A protein surface built from β-strands poses a particular chemical problem. Its exposed backbone groups give up water when a partner arrives and need new hydrogen bonds, while its side chains, some oily and some charged, each need a compatible neighbour. Here the surface belongs to a galectin from a teleost fish, and the binder is a 120-residue nanobody. The structures are computed, and every verdict rests on a prediction about the interface, not on a measured affinity.

The target sequence is: MLITINGQVKPNAKMFTVDFLRGKDIAFHFNPRFNEGGKQAIVRNHKMGDRWGKEERGIQTQFPFVPNTPFEMKILCTFNEFKVAVNNTQVLEFKHRIRELSQINRLSIYNDINLASVRAETLP

The starting nanobody is: QVQLQESGGGLVQAGGSLRLSCAASGRTLSNFKVAWFRQTPGKEREFVAAINMRDGHTLYADSVKGRLTISRGNAKNTVSLQMNVLKPDDTAVYYCAANFTLNNGYHVYWGQGTQVTVSS

A model of the two together, with the target as the first chain:
């Protein structure tokens, strides 16, 4: 499954969030933060049984989101992990913690982001 | 939580008709936008039709205009896709998706799909 998001970070953004959910649980929480103690970070986690797991913060590039600037983000769910690319450059991977992939049936995008389009594709 | 289940797919000869249904459970669709998409193997998912459940406004892809009709279903909390004058090119898995905006968030739910096969 491939999700393509064309969006724009709001001018004075604090953060935005993309959640992939399995019922009430969050399989993949993707949370760019624009000023966390003066620094930018991308926080990823899962939530199961109303409890957050361990945060992951490493990224493979410089922070890719610029306030008030359009971007294209692709989130690929493979058998083993979520892969995130922004403007055709891979930024991070997140190995699956919730393994029932067929039960992930909800996408939520919220906080300081304006959406132009969201597309979902099923890959062979 | 919302769960979507498609039904009504099957095998039909070219020129024939099918009626697909999308049933929701867990929450009423009254404020949702509901859309049908279709996908053939090796191709990107194609938009087919959408309905705004609040006001009944509809939108159709050019490739299906005049042949397919999206509407609120007869059963409570359902959306129908009436498919007429079917062509072999309409063969695909048809997916129902529902989306809404709440509390400055965008939310999408989707089903597992139903197969439509149109024989020549």
């Amino acid at each position: 499954m491939l999700i393509t998001i064309n969006g724009q970070v709001k001018p004075n953004a604090k953060m935005f969030t993309v959640d992939f959910l399995r019922g009430k649980d969050i399989a993949f929480h993707f949370n760019p933060r624009f000023n966390e103690g003066g620094k930018q970070a991308i926080v990823r986690n899962h939530k199961m049984g109303d409890r957050w797991g361990k945060e992951e913060r490493g990224i493979q590039t410089q922070f890719p989101f610029v306030p008030n600037t359009p971007f294209e983000m692709k989130i690929l769910c493979t058998f083993n992990e979520f892969k995130v690319a922004v403007n055709n450059t891979q930024v991070l991977e997140f190995k699956h913690r919730i393994r029932e992939l067929s039960q992930i049936n909800r996408l939520s995008i919220y906080n300081d982001i304006n959406l132009a389009s969201v597309r979902a594709e099923t890959l062979p | 939580q919302v769960q979507l289940q498609e039904s009504g797919g099957g095998l039909v000869q070219a020129g024939g008709s099918l009626r697909l249904s999308c049933a929701a459970s867990g929450r009423t669709l009254s404020n949702f936008k509901v859309a049908w998409f279709r996908q053939t193997p090796g191709k990107e998912r194609e938009f087919v039709a959408a309905i705004n459940m609040r006001d009944g406004h509809t939108l159709y892809a050019d490739s299906v205009k005049g042949r397919l009709t999206i509407s609120r279903g007869n059963a409570k909390n359902t959306v129908s896709l009436q498919m007429n004058v079917l062509k072999p090119d309409d063969t695909a898995v048809y997916y129902c998706a529902a989306n809404f905006t709440l509390n400055n968030g965008y939310h999408v739910y989707w089903g597992q799909g139903t197969q439509v096969t149109v024989s020549s």

Numbering runs sequentially along each chain, without an antibody scheme. In the starting model, the nanobody's third hypervariable loop, CDR3, lies along a galectin strand. Binder Tyr106, Val108 and framework Trp110 make backbone hydrogen bonds with target Ile109, Leu107 and Asn105, respectively. Every change is in the binder's CDR3, and each mutant is made from and compared with the incumbent, the best design so far.

Gly105Leu is expected to be a much weaker binder than the starting design. The glycine only grazes target Ile109 and Tyr110, and with leucine the complex cannot be modelled reliably. A branched hydrophobic side chain may suit this part of the loop poorly.

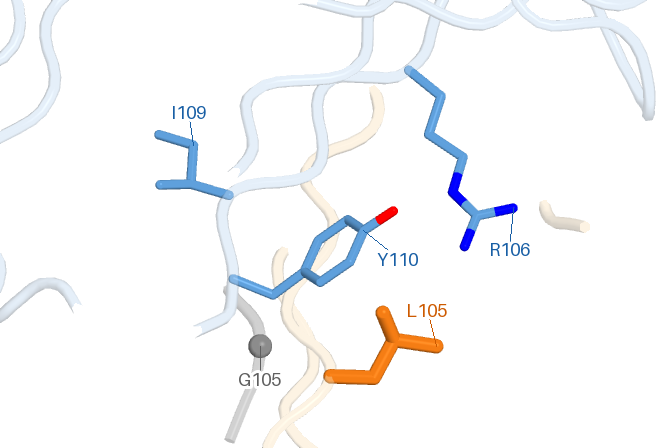
Gly105Leu is overlaid on the incumbent's pose, with the old residue gray, the new side chain orange, and target Arg106, Ile109 and Tyr110 blue. Here and below, any dashes link polar atoms that lie close in one sampled model; the discussion ignores those that don't recur across predictions.

Asn104Thr+Tyr106His also gives a much weaker predicted binder, with no dependable pose. Binder Asn104 merely brushes target Tyr110 and Asn111, whereas Tyr106 rests against target Ile109, Leu115 and Val118. The smaller, more polar histidine may cover that hydrophobic patch badly, although the two changes cannot be separated.

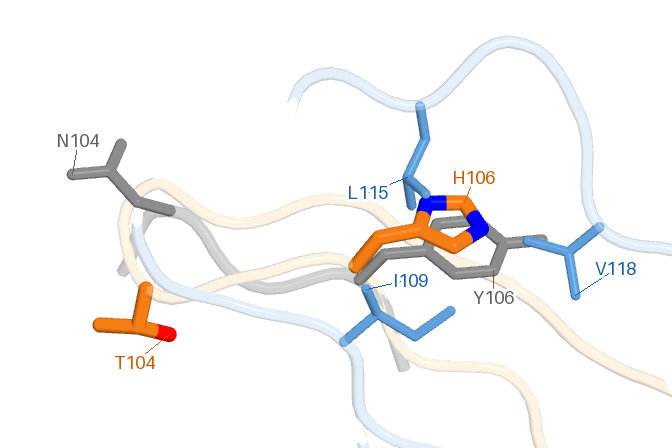
Asn104Thr+Tyr106His is shown with target Ile109, Leu115 and Val118.

With Asn104Trp+Val108Gln, the expectation is a much weaker binder. The mutant puts a large ring at a lightly touching position and a polar amide where valine pairs with target Leu107. Either could disturb the loop, and no trustworthy pose emerges to show which.

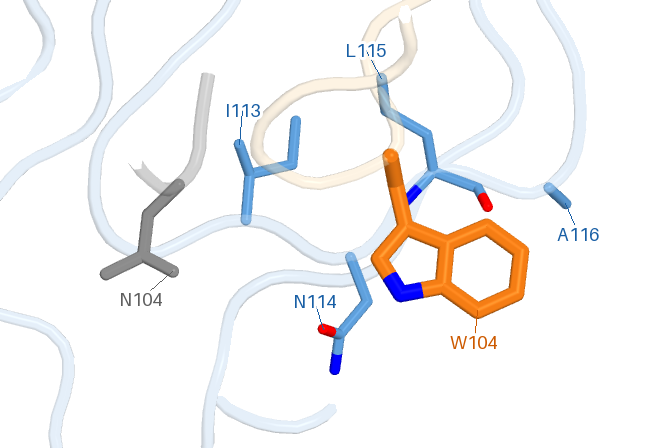
Asn104Trp is overlaid on the incumbent's pose with target Ile113, Asn114, Leu115 and Ala116.

His107Gln is expected to make the nanobody a much weaker binder. The histidine lies against target Ser108 and hydrogen-bonds to it, while the mutant's placement is uncertain. Glutamine can also form hydrogen bonds, so that ability alone seems insufficient here.

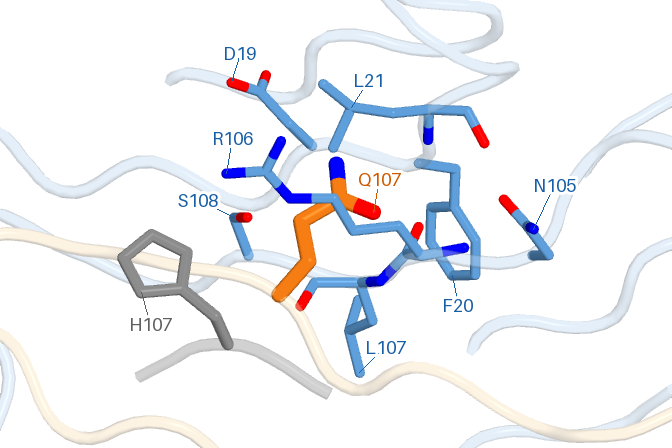
His107Gln is overlaid on the incumbent's pose with target Arg106, Leu107 and Ser108.

Tyr106Leu+Tyr109Ile is expected to be a weaker binder. It removes both the ring on the hydrophobic patch and the ring of binder Tyr109, which lies against target Arg106 and hydrogen-bonds to it. No reliable pose results, suggesting that an aliphatic side chain is an inadequate substitute for at least one tyrosine.

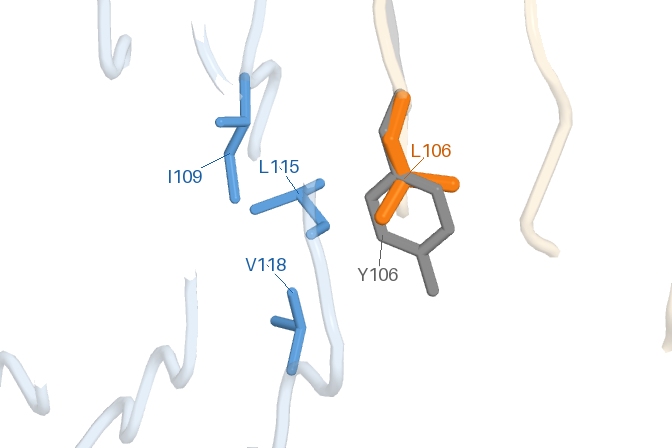
Tyr106Leu is shown with target Ile109, Leu115 and Val118.

For Tyr106Ser+Tyr109Asn, the prediction is a much weaker binder, again without a settled pose. Short polar side chains would probably leave the hydrophobic patch uncovered and offer target Arg106 little surface to rest on.

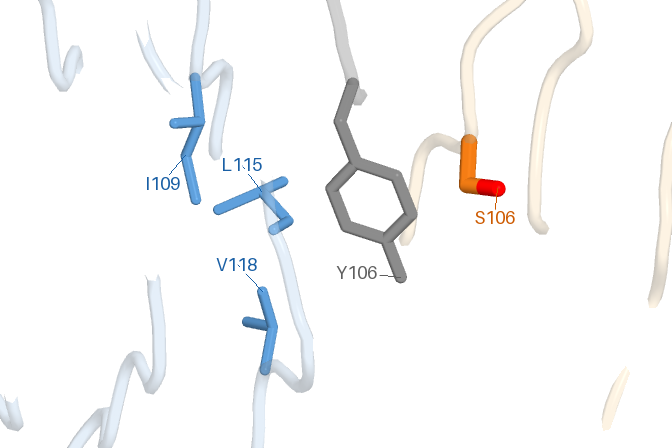
Tyr106Ser is overlaid on the incumbent's pose with target Ile109, Leu115 and Val118.

Tyr109Phe is expected to be about as strong a binder as the starting design, which remains the incumbent. Phenylalanine loses the hydrogen bond to target Arg106 but still lies against it. In this setting, the hydroxyl appears dispensable.

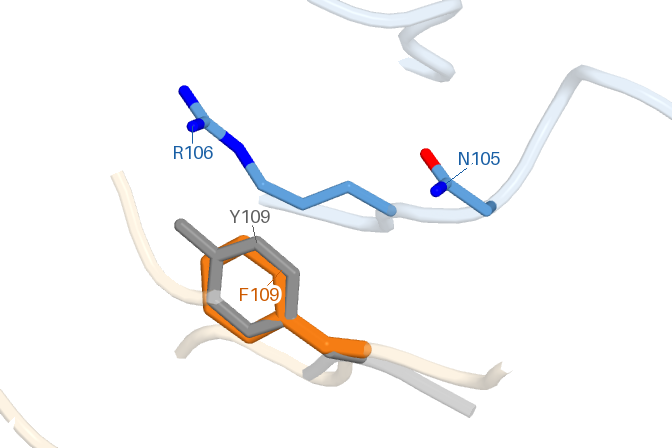
Tyr109Phe is shown with target Asn105 and Arg106.

Asn104Phe yields a much weaker predicted binder. Asparagine makes only glancing contact with target Tyr110 and Asn111, yet this single change leaves no convincing pose. The loop may have little room for a ring here: a position can contribute few contacts and still restrict what fits.

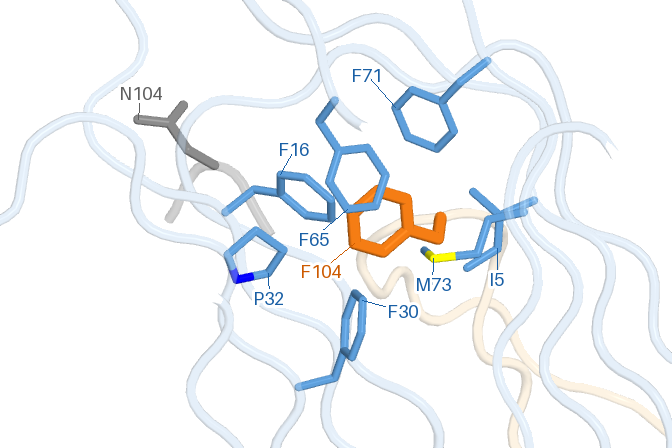
Asn104Phe is overlaid on the incumbent's pose with target residues including Phe16, Phe30 and Phe71.

Gly105Lys+Val108Phe is expected to be a much stronger binder and becomes the incumbent. Lys105 reaches target Ser108 and Tyr110. Phe108 keeps valine's backbone bond and adds packing against target Leu107, Val118 and Ala120. Elsewhere in the binder, Arg45 gains contact with target Glu121, His107 stops packing against target Ser108, and Tyr109 loses its hydrogen bond to target Arg106. Better coverage of hydrophobic surface plausibly explains the gain, but neither change can take the credit alone.

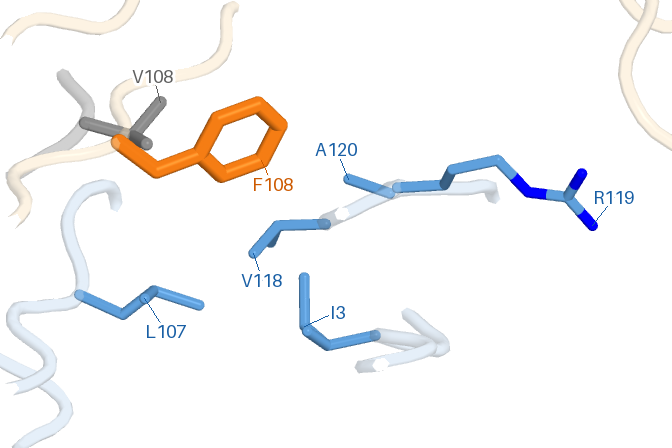
Val108Phe is shown with target Leu107, Val118 and Ala120.

His107Asp produces a much stronger predicted binder and is carried forward alongside Lys105 and Phe108. Aspartate preserves the hydrogen bond to target Ser108 and adds a salt bridge to target Arg106, a charge pairing that glutamine could not offer and the likely source of the gain. Binder Asn104 now bonds to the backbone of target Asn111, and Tyr109 regains its bond to target Arg106. There are apparent costs too: Lys105 leaves target Ser108 and sits near the like-charged arginine, while Phe108 loses contact with target Val118.

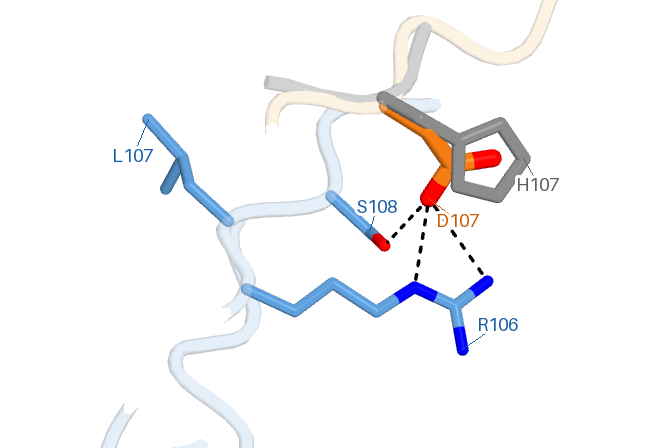
His107Asp is shown with target Arg106, Leu107 and Ser108.

Lys105Ile+Tyr106Phe is expected to be a much weaker binder than this new incumbent. Local contacts do not explain why: isoleucine still meets target Tyr110 and removes a like-charge pairing, while phenylalanine keeps tyrosine's backbone bond and hydrophobic partners. Farther away, binder Arg45 loses packing against target Ala120 and Trp110 loses its contacts with target Ile104, though Gln39 gains a bond to the backbone of target Thr122. The nanobody may sit slightly differently.

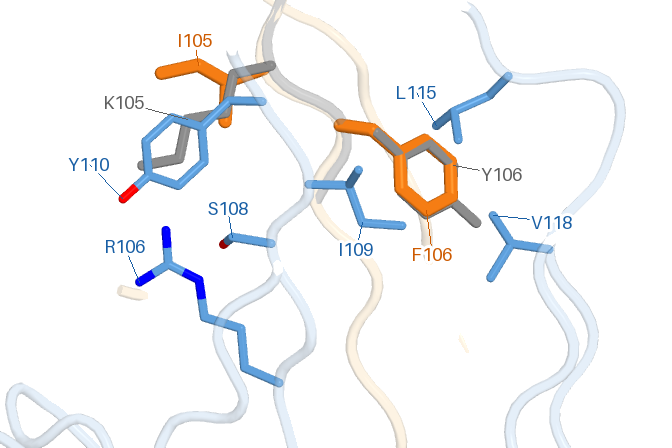
Lys105Ile+Tyr106Phe is shown with target Arg106, Ile109, Tyr110, Leu115 and Val118.

From Tyr106Pro+Phe108Ile, a much weaker binder is expected, with no reliable placement. Both rings that cover hydrophobic target surface are gone. Proline also lacks a backbone NH and constrains the chain, so it may disrupt pairing with target Ile109.

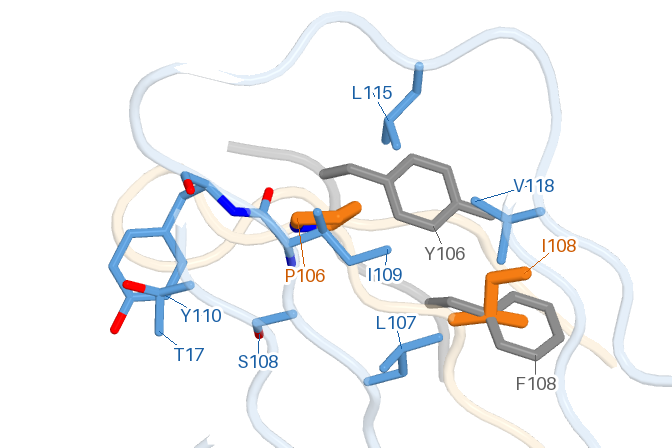
Tyr106Pro+Phe108Ile is overlaid on the incumbent's pose with target Leu107, Ile109, Leu115 and Val118.

Phe100Arg+Asn104Gly is expected to be a stronger binder, and both changes join the incumbent. Neither residue at binder position 100 has a consistent target partner. Gly104 gives up the bond to the backbone of target Asn111 and only skims that residue, Ile109 and Tyr110, while binder Arg45 approaches the like-charged target Arg119. These contacts do not account for the improvement. Glycine may let the loop turn more easily, but an indirect effect of Arg100 is also possible.

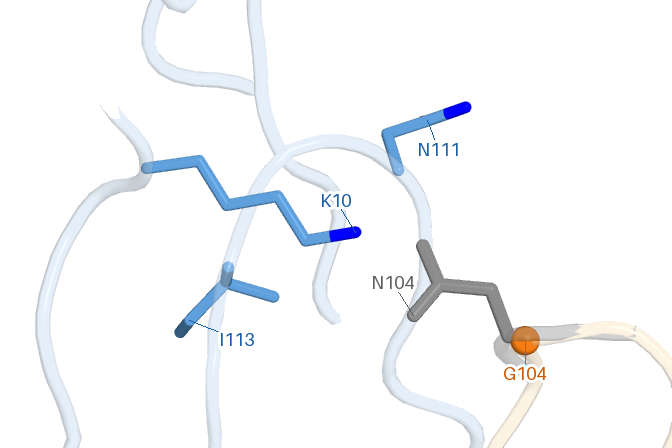
Asn104Gly is shown with target Lys10, Asn111 and Ile113.

Phe108Asn makes for a much weaker predicted binder. The backbone bond to target Leu107 survives, but packing against target Leu107 and Ala120 disappears, and binder framework Tyr95 loses its hold on target Leu123 and Pro124. This isolated change suggests that strand pairing here needs the support of a hydrophobic side chain.

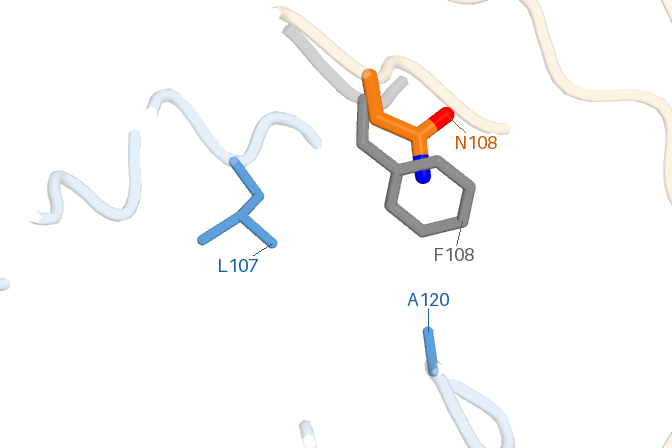
Phe108Asn is shown with target Leu107 and Ala120.

Lys105Ile+Tyr106Gly is expected to be a much weaker binder, and its pose is unresolved. The lysine beside target Tyr110 gives way to a branched residue, and glycine leaves no side chain to cover target Ile109, Leu115 and Val118. It may also loosen the paired strand.

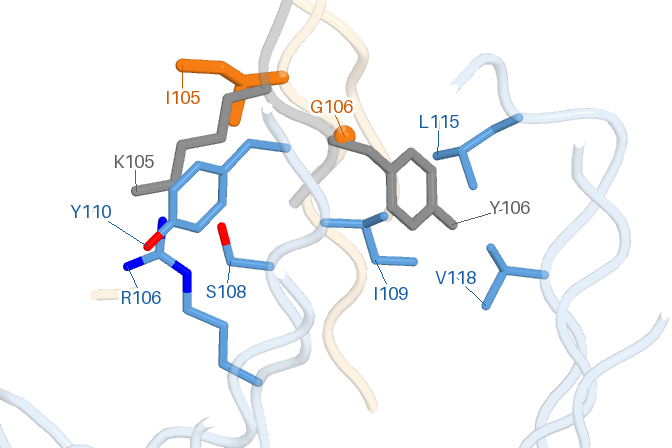
Lys105Ile+Tyr106Gly is shown with target Ile109, Tyr110, Leu115 and Val118.

With Tyr106Glu+Tyr109Gln, the nanobody is expected to be a much weaker binder. Glutamate keeps the backbone bond but packs against only target Leu115. Glutamine still lies against target Arg106, but hydrogen-bonds to target Asn105 instead, and binder Tyr95 loses target Leu123 and Pro124. The new bonds may be poor compensation for placing a charge on an oily patch.

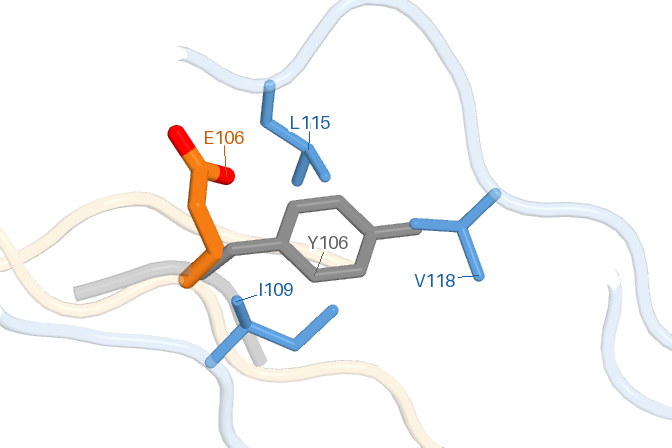
Tyr106Glu is shown with target Ile109, Leu115 and Val118.

Gly104Pro+Lys105Val comes out as a much weaker predicted binder. Proline, like glycine, hardly reaches the target, and valine retains contact with target Tyr110. However, Phe108 loses packing against target Leu107, and binder Tyr95 and Trp110 lose it against target Leu123, although Gln1 gains contact with target Gly23. A stiffer loop may shift the rest of the interface.

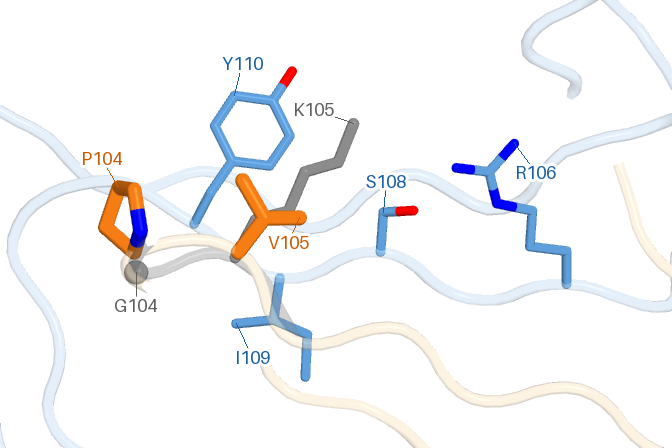
Gly104Pro+Lys105Val is shown with target Arg106, Ser108, Ile109 and Tyr110.

Asp107Trp+Tyr109Phe is expected to be a much weaker binder, with no credible pose. It removes the carboxylate and the hydroxyl that engage target Arg106. Because Tyr109Phe alone makes little difference in the starting design, the bulky, uncharged tryptophan is the likelier cause, though the background now differs.

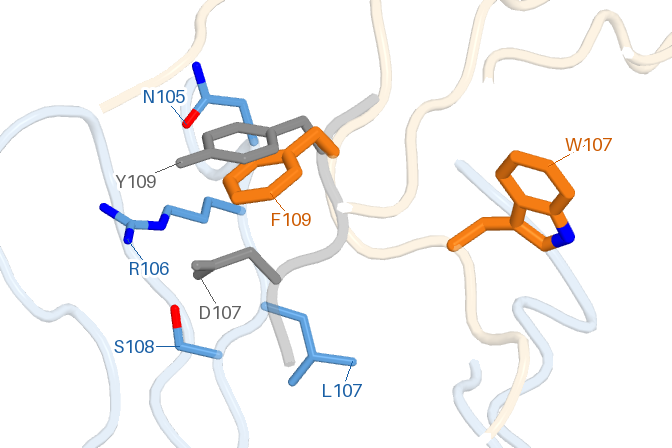
Asp107Trp+Tyr109Phe is overlaid on the incumbent's pose with target Asn105, Arg106, Leu107 and Ser108.

The best design overall is Phe100Arg+Asn104Gly+Gly105Lys+His107Asp+Val108Phe. It is expected to be a much stronger binder than the starting nanobody, and its interface is modelled with confidence.

Its sequence is: QVQLQESGGGLVQAGGSLRLSCAASGRTLSNFKVAWFRQTPGKEREFVAAINMRDGHTLYADSVKGRLTISRGNAKNTVSLQMNVLKPDDTAVYYCAANRTLNGKYDFYWGQGTQVTVSS

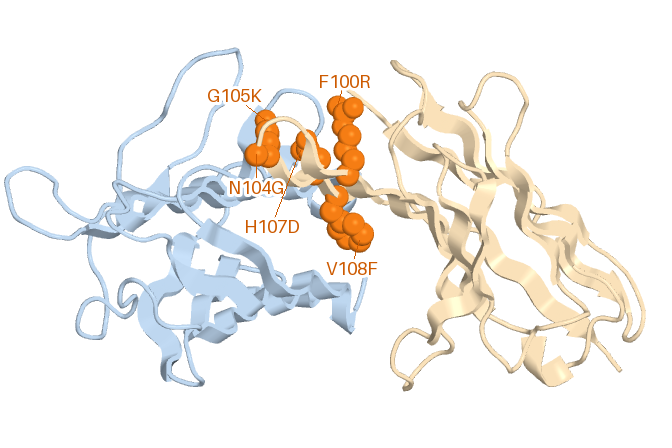
The final complex is shown with the target pale blue, the binder pale orange, and side chains that differ from the start as orange spheres.

For this target, the predictions favor a binder that pairs with the galectin strand through the backbones of positions 106, 108 and 110, then matches the side chains around it. Binder Tyr106 covers target Ile109, Leu115 and Val118, and Phe108 covers target Leu107 and Ala120. Target Arg106 is best met by aspartate at binder position 107 and an aromatic ring at 109. Framework Trp110, Tyr95 and Arg45 extend the interface, though no mutant tests them.

Earlier in the loop, the predictions favor Gly104 and Lys105, each introduced only with another change. They disfavor a bulky ring at 104, leucine at 105, glutamine at 107 and asparagine at 108. Paired changes also argue, less directly, against proline at 104, other branched hydrophobic residues at 105, and replacing Tyr106, even with phenylalanine.